# A nanobody against TolA, replacement by replacement

The target, from the cell envelope integrity protein TolA of Klebsiella aerogenes: MLLLFASLPSSKPSSRATYARQIMTAIRAKMPDSVEYPGQTCRIRLSLQRDGTVNSATVEKGDEELCNTVVAAFMQADIPAAPDDDAYQTFKNTSIDFKA

The starting nanobody: QVQLQESGGGLVQAGGSLRLSCAASGGTLSNYDVAWFRQAPGKAREFAAGIDVSANSPDYEDSVKGRFTISRDNAKNTMYLQMNSLKPEDTAVYYCAAAPADYFISPSNDFLYEYWGKGTQVTVSS

Structure prediction before any mutation:
């Protein structure tokens, strides 16, 4: 089935992918200008409210320096409200892998 | 819009090899983060291998490191997954996926991916 869409089906990115980029933009605005953690990784468990308020951002695993920086960025970030329920359900409780 | 089509799946004996292909149209794959995800029966879809376009470096899930190699051929606008030393645990539907580049986040995050193929079955018999 090779169908892409007719005029009605959405050809735009899914709302979760679009919202993910908005979240990352908000996080990046609170990160240092240059990444100083070469080769480091961090997995964060994120919980958001529908309005974008961070309920929690906790380290699941990863390198301490990067993880502390990412957690701090989440606590300061200005994350917009989820655009729809699919985006909210995706990010109300999810893991995110970061890589410097 | 980018369209992705997998091929190369099939039945193979344990210890064997397969090469999966993911041909792209409607966009230039070298501008995207690309990945292979897999879903075994009764399990959640999981990351297998990906390439972060900004770092141009591959990442692998721990269970496939050393056995699987992700690559791409920009001239053919195609991504590959070379799978060696296959195990019955590798049995799954394999999906290729693509997303616009993002330099800070790992390609392992499935919510990044806007474009997905329909999947190709890989079955590894003992």
């Amino acid at each position: 089935m090779l169908l892409l869409f007719a005029s009605l089906p959405s050809s735009k990115p899914s709302s979760r992918a679009t919202y993910a980029r908005q979240i990352m933009t908000a996080i990046r605005a609170k990160m240092p200008d240059s990444v100083e953690y070469p080769g480091q990784t961090c997995r964060i468990r994120l919980s958001l409210q529908r309005d974008g308020t961070v309920n929690s951002a906790t380290v699941e695993k990863g390198d301490e320096e990067l993880c502390n920086t990412v957690v701090a960025a989440f606590m300061q970030a200005d994350i917009p409200a989820a655009p729809d329920d699919d985006a909210y359900q995706t990010f109300k409780n999810t893991s995110i892998d970061f890589k410097a | 819009q980018v369209q992705l089509q997998e091929s190369g799946g099939g039945l193979v004996q344990a210890g064997g090899s397969l090469r999966l292909s993911c041909a792209a149209s409607g966009g230039t794959l070298s501008n995207y983060d690309v990945a292979w995800f897999r879903q075994a029966p009764g399990k959640a879809r999981e990351f297998a291998a990906g390439i972060d376009v900004s770092a141009n470096s591959p990442d692998y899930e721990d269970s496939v490191k050393g056995r699987f190699t992700i690559s791409r051929d920009n001239a053919k606008n195609t991504m590959y997954l070379q799978m060696n030393s296959l195990k019955p645990e590798d049995t799954a539907v394999y999906y290729c996926a693509a997303a616009p580049a993002d330099y800070f986040i790992s390609p392992s995050n499935d919510f990044l991916y806007e474009y997905w193929g329909k999947g190709t079955q890989v079955t590894v018999s003992s």

The site combines a helical face of TolA, bearing Arg21, Met24 and Arg28, with a strand running from Ser95 to Ala100. The nanobody's CDR3 loop pairs with this strand through backbone hydrogen bonds and sets its own Phe104, Ile105 and Phe111 against largely nonpolar surface. Acidic binder residues meet the surrounding positive charges.

Numbering is sequential along each chain, without an antibody scheme. All structures and outcomes here are computed predictions, untested by experiment.

## Round 1

With D59Y, P100S and Y103E, the design ranks about level with the start, which remains the running best. Binder position 59 gives up its salt bridge to target Lys99, while the new Ser100 and Glu103 only graze TolA. That bridge appears dispensable, unless the other changes offset its loss.

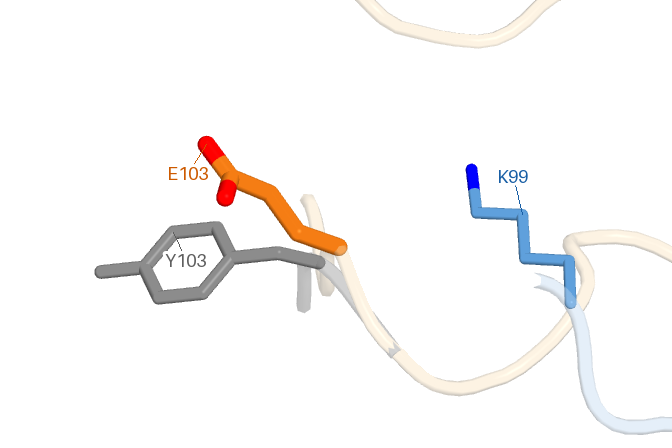
Y103E near target Lys99, with the old side chain gray, the new one orange and the target blue. The close-ups each come from a single predicted structure, whose polar contacts are dashed; the discussion ignores those that don't recur across predictions.

## Round 2

F104M, S108G and L112S rank lower, and the complex cannot be modelled with confidence. Binder Phe104 had rested against target Met31, Val35, Val70 and Phe98, and binder Ser108 had hydrogen-bonded to target Asp97. Losing the ring or the hydroxyl could matter; binder Leu112 had made only marginal contact.

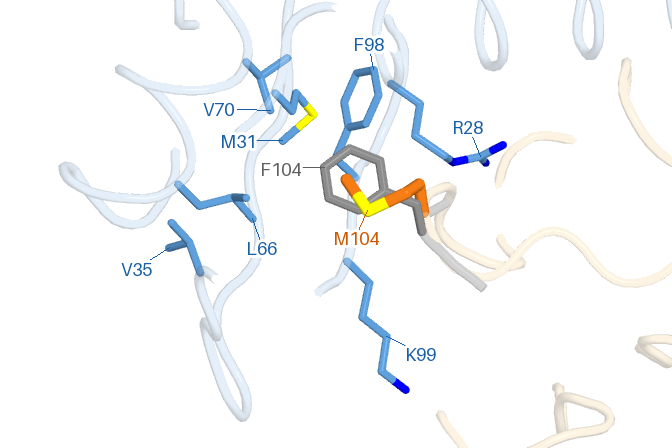
F104M among target Met31, Val35, Val70 and Phe98.

## Round 3

The pair D52Y and F111S ranks far lower. No reliable binding arrangement emerges, so only the old contacts offer clues: binder Asp52 paired with target Lys99, and binder Phe111 covered target Arg16, Ala20, Phe91 and Ile96. Serine is probably too small and polar for that patch, though the lost charge may contribute.

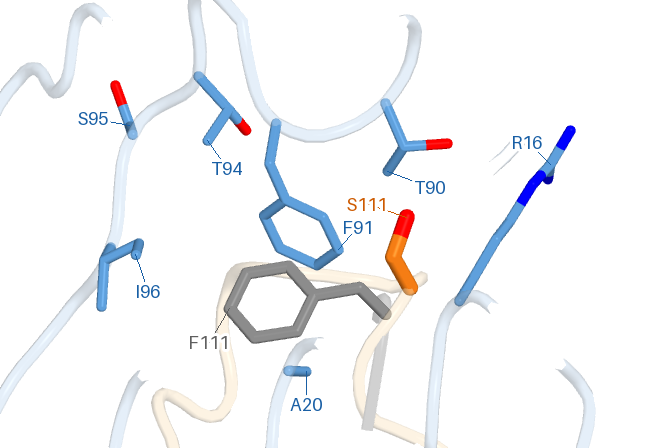
F111S beside target Arg16, Ala20, Phe91 and Ile96.

## Round 4

S106Y with N109T ranks lower, leaving the nanobody's placement uncertain. Both original residues hydrogen-bond to the backbone of target Asp97. A bulky tyrosine may crowd this pairing, or threonine may lack the reach of the asparagine amide.

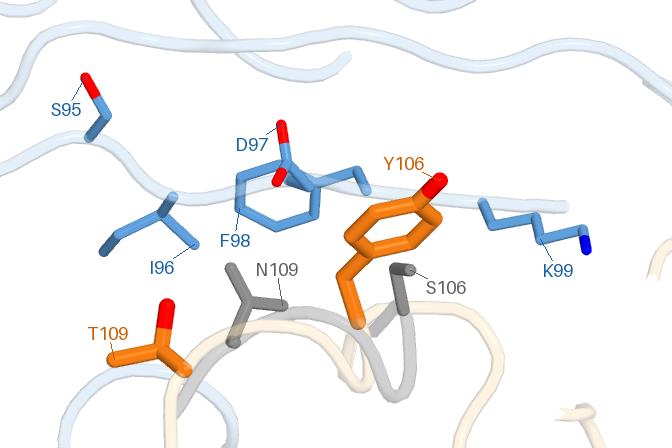
S106Y and N109T along target Ser95 to Lys99.

## Round 5

Combining P100I, A101P and N109I ranks far lower, with no dependable model of the complex. Binder positions 100 and 101 had little or no contact, whereas binder Asn109 engaged target Ile96 and Asp97. Isoleucine's inability to make a side-chain hydrogen bond is one plausible cause; moving a proline could also reshape the loop.

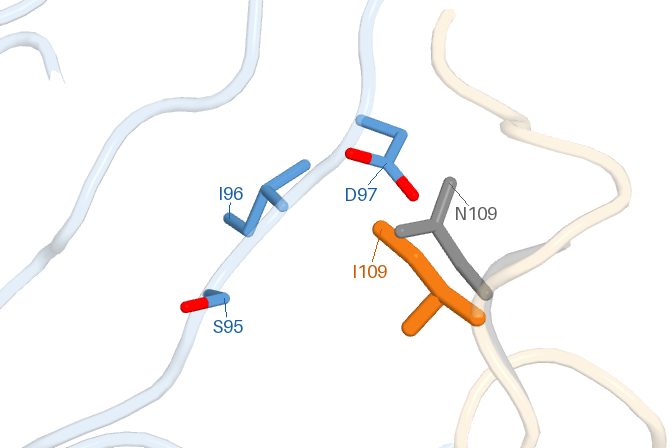
N109I laid onto the earlier design's pose, near target Ser95, Ile96 and Asp97.

## Round 6

A55R and I105L rank far higher and become part of the running best. In CDR2, where alanine had no steady contact, Arg55 reaches the backbone of target Lys99 and Ala100. Its long side chain is well suited to donating hydrogen bonds to backbone oxygens. Binder Leu105 keeps the contact with target Met24 but trades target Ile96 for Phe98. The added anchor, the altered packing or both may account for the gain.

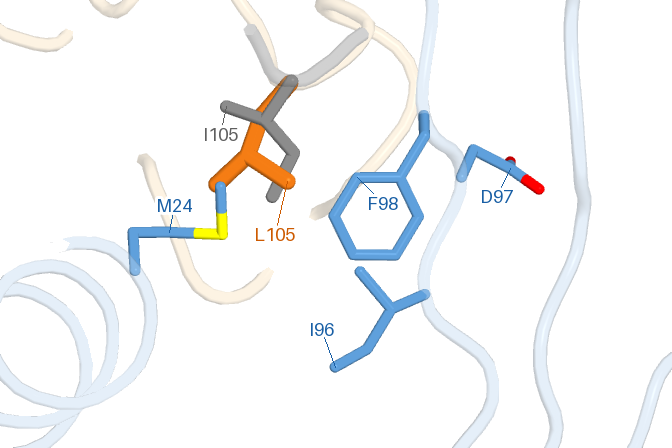
I105L with target Met24, Ile96 and Phe98.

## Round 7

Adding D33S, A101P and F104L ranks higher, and all three are carried forward. Binder positions 33 and 101 have no steady contact before or after. Binder Phe104 had been touching target Met24, Met31, Leu66, Val70, Phe98 and Ala100; leucine settles against target Met24, Arg28 and Met31, preserving the backbone bond to target Lys99. A compact hydrophobe may fit well here, although the other replacements could help by shaping the loops.

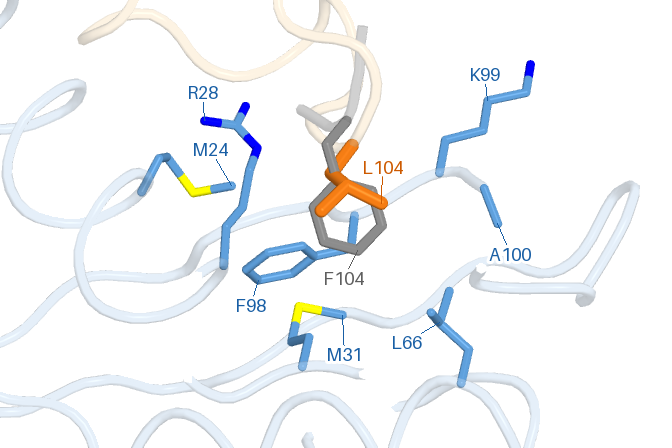
F104L among target Met24, Arg28, Met31 and Phe98.

## Round 8

The variant with D59E, L104I and L105F ranks far lower. Binder Glu59 retains the salt bridge to target Lys99, but binder Ile104 shifts to target Ile27 and Phe98 and loses its backbone bond to that lysine. Binder Phe105 adds contact with target Ile96, and the salt bridge from binder Asp102 to target Arg28 disappears. Branching near the backbone, a larger neighbour or both seem to displace the loop.

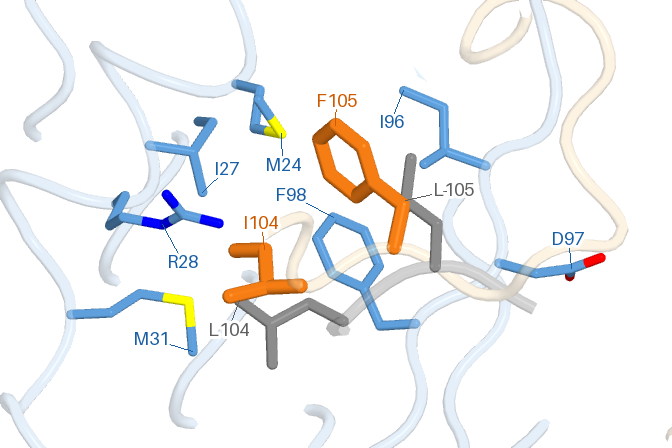
L104I and L105F near target Met24, Ile27, Ile96 and Phe98.

## Round 9

Y103F and L105Y together rank lower. Binder position 103 still only skims the surface. Binder Tyr105 keeps leucine's partners, adds target Ala20 and Ile96, and hydrogen-bonds to that alanine's backbone. These extra contacts do not explain the decline; perhaps the ring is too bulky for the space.

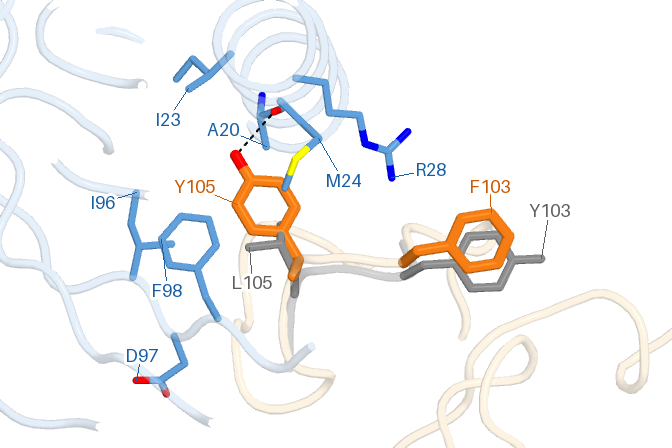
L105Y and Y103F with target Ala20, Met24, Arg28 and Phe98.

## Round 10

P100I plus Y103S ranks higher, giving a new running best. Binder Ser103 hydrogen-bonds to target Arg28, which tyrosine had merely brushed, while binder Ile100 stays at the fringe of target Arg21. Nearby, binder Asp102 gains contact with target Met24, and binder Leu104 with target Ala100. The small hydroxyl side chain may let the loop sit closer, possibly helped by removal of the proline.

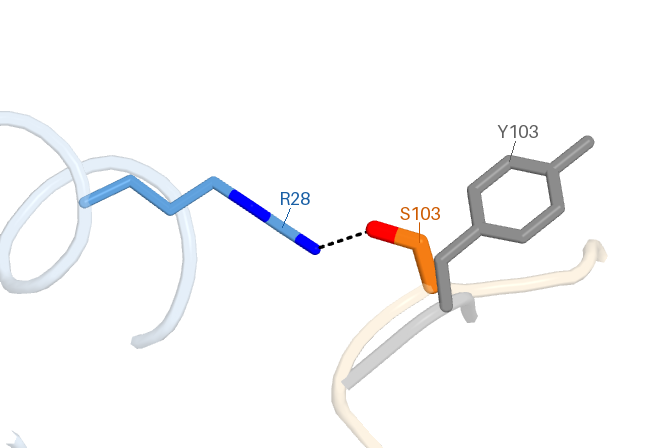
Y103S beside target Arg28.

## Round 11

S30G, V34I and V53L leave the ranking essentially unchanged and are not kept. None of these CDR1 and CDR2 positions holds a steady contact with TolA in either form.

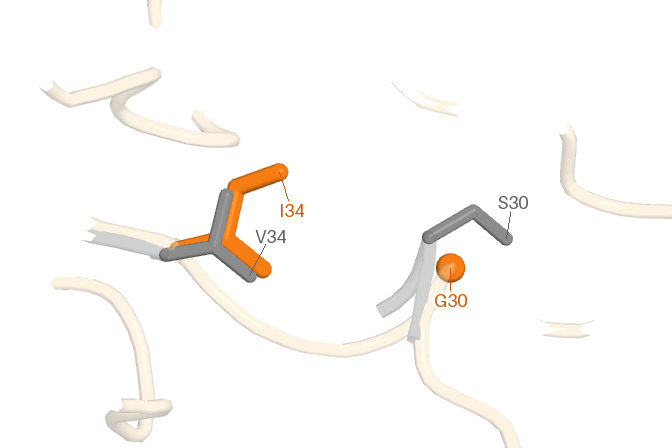
S30G and V34I, with no target residue close enough to draw.

## Round 12

With I100P, S103Y and Y113W, the design ranks far lower. Reversing round 10 removes the hydrogen bond to target Arg28 and the packing gained alongside it. Binder Trp113, at a position previously out of contact, just reaches target Ser14 and Ala17. The result supports the value of the binder's Ile100 and Ser103 as a pair, though tryptophan may carry its own cost.

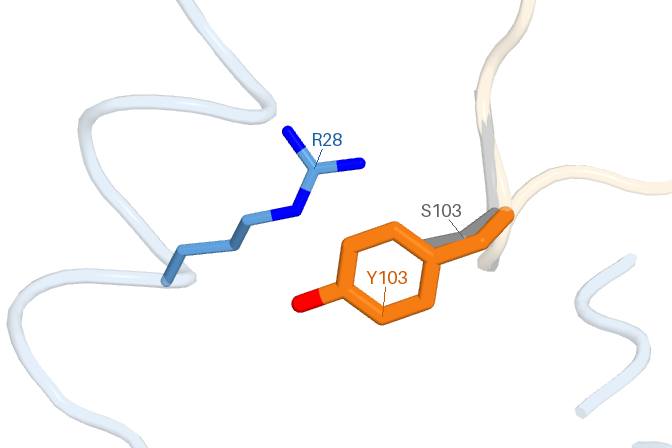
S103Y beside target Arg28.

## Round 13

The replacements S103H and L104H rank lower. The hydrogen bond to target Arg28 passes from binder position 103 to 104, but His104 lacks leucine's contacts with target Met31 and Ala100. A polar ring is probably a poorer match for this nonpolar surface, and losing the serine may add to the cost.

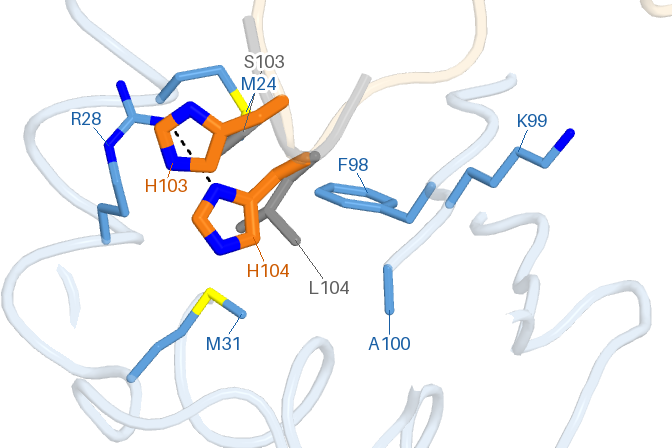
L104H and S103H near target Met24, Arg28, Met31 and Lys99.

## Round 14

N31R and S57T rank about the same as the running best, which stands. Neither binder position engages TolA before or after, so the added charge has no steady partner there.

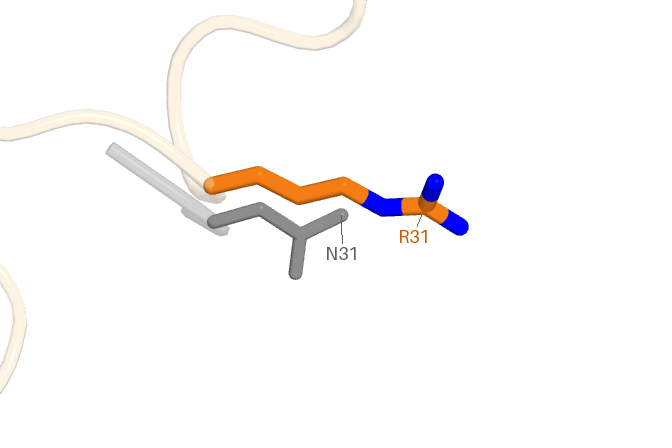
N31R, with no target residue within drawing range.

## Round 15

S54L with P58A makes no appreciable difference to the ranking and is set aside. Old and new side chains at these CDR2 positions alike lack lasting contact with the target.

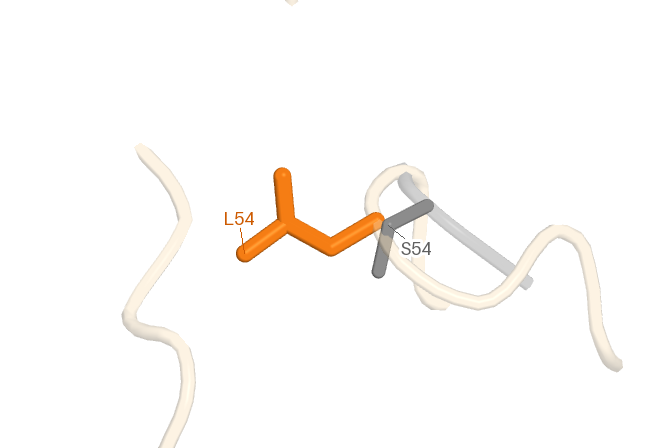
S54L, with no target residue near enough to show.

## Round 16

V34I, S54L and P107V rank higher and join the running best. None makes steady contact with TolA, so the contacts do not explain the gain. The first two appeared in neutral combinations in rounds 11 and 15. This hints that replacing binder Pro107 relaxes CDR3, but a joint effect is also possible.

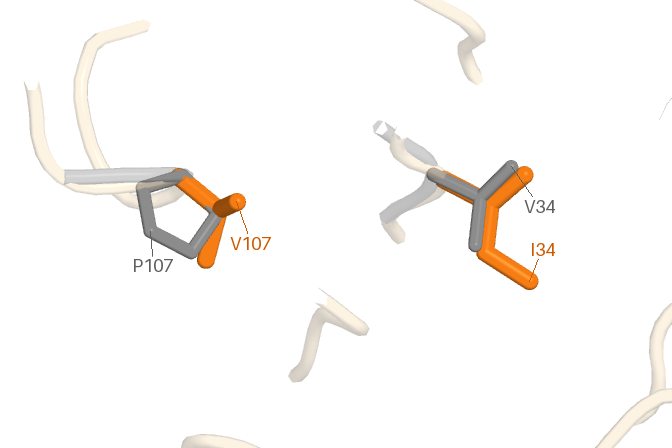
V34I and P107V, with no target residue close enough to appear.

## Round 17

D102G and L104F together rank far lower. Glycine forfeits binder Asp102's salt bridge to target Arg28 and its contact with target Met24. Binder Phe104 keeps the backbone bond to target Lys99 but leaves target Met24, Arg28 and Met31, and binder Asp110 loses its bridge to target Arg16. Since phenylalanine packed well in earlier designs, the missing aspartate or glycine's flexibility may be the larger problem.

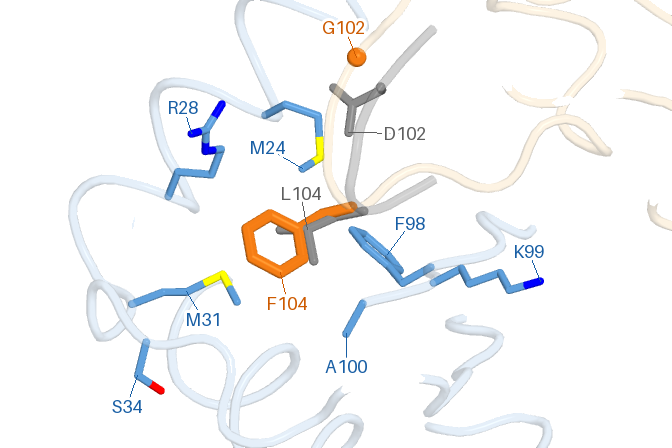
L104F and D102G with target Met24, Arg28, Met31 and Ala100.

## Round 18

L104M combined with N109W ranks far lower, and the nanobody finds no convincing position. Binder Leu104 had nestled against target Met24 and Met31, and binder Asn109 had bonded to the backbone of target Asp97. Tryptophan may be too large beside the strand. Every variant replacing Asn109 has an uncertain placement, but so do both with Met104, and neither change is tested alone.

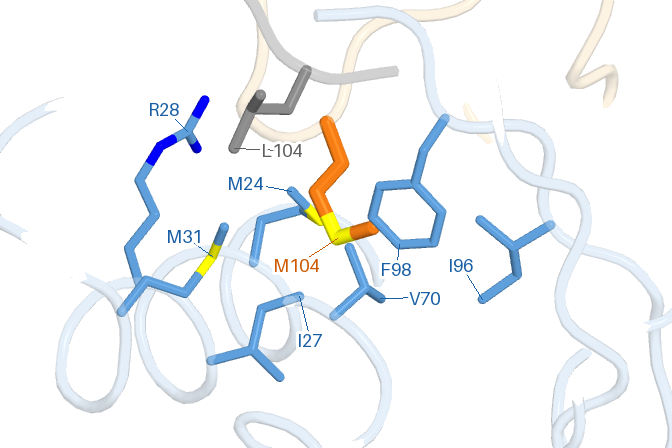
L104M laid onto the earlier design's pose, among target Met24, Arg28, Met31 and Phe98.

## Round 19

The design carrying S106E and F111Y ranks lower. Both positions keep their contacts, with binder Glu106 adding target Lys99 and binder Tyr111 adding target Arg16. However, hydrogen bonds vanish between binder Arg55 and target Lys99, and between binder Ser108 and target Asp97. The larger side chains seem to gain contact at the expense of existing interactions.

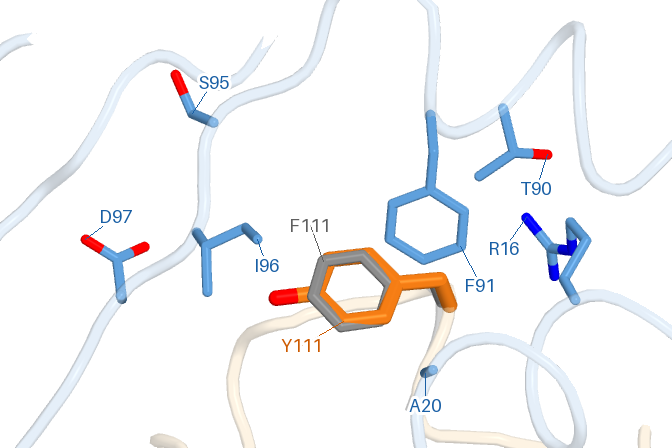
F111Y beside target Arg16, Ala20, Phe91 and Ile96.

## The final design

The best design overall comes from round 16 and ranks far higher than the start, with a confidently predicted interface. It carries D33S, V34I, S54L, A55R, P100I, A101P, Y103S, F104L, I105L and P107V.

Its sequence: QVQLQESGGGLVQAGGSLRLSCAASGGTLSNYSIAWFRQAPGKAREFAAGIDVLRNSPDYEDSVKGRFTISRDNAKNTMYLQMNSLKPEDTAVYYCAAAIPDSLLSVSNDFLYEYWGKGTQVTVSS

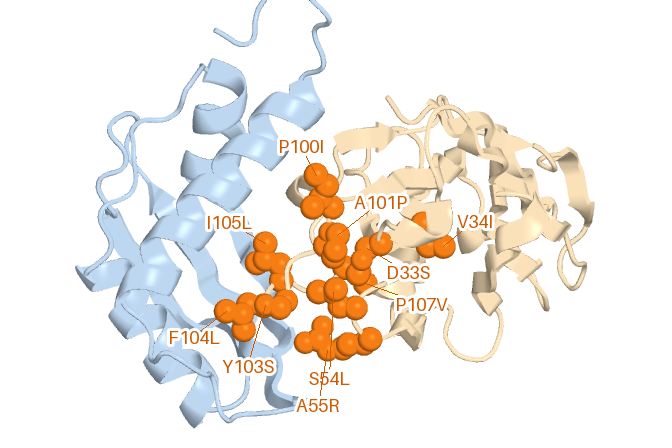
The final complex, with the target pale blue, the binder pale orange and side chains that differ from the start as orange spheres.

## What TolA wants from a binder

The predictions favor a CDR3 that pairs with the target strand, using the backbones of binder positions 104 and 106 to meet target Lys99 and Asp97. Compact polar residues, the binder's Ser106, Ser108 and Asn109, suit this stretch. For nonpolar packing, they favor leucines at binder positions 104 and 105, around target Met24, and phenylalanine at 111, against target Ala20, Phe91 and Ile96.

At the rim, the favored binder offers Asp102 and Ser103 to target Arg28, and Arg55 to the backbone at the strand's end. Its Asp59, Asp110 and Glu114 complement target Lys99, Arg16 and Arg21, respectively.

The predictions disfavor designs with aromatic rings at binder position 105, with isoleucine, histidine or methionine at 104, with larger residues at 106, or without Asp102, Asn109 or Phe111. Because replacements came in groups, these preferences are inferences. Together they suggest that extra contact is worth little when it disturbs the strand pairing or the polar anchors around it.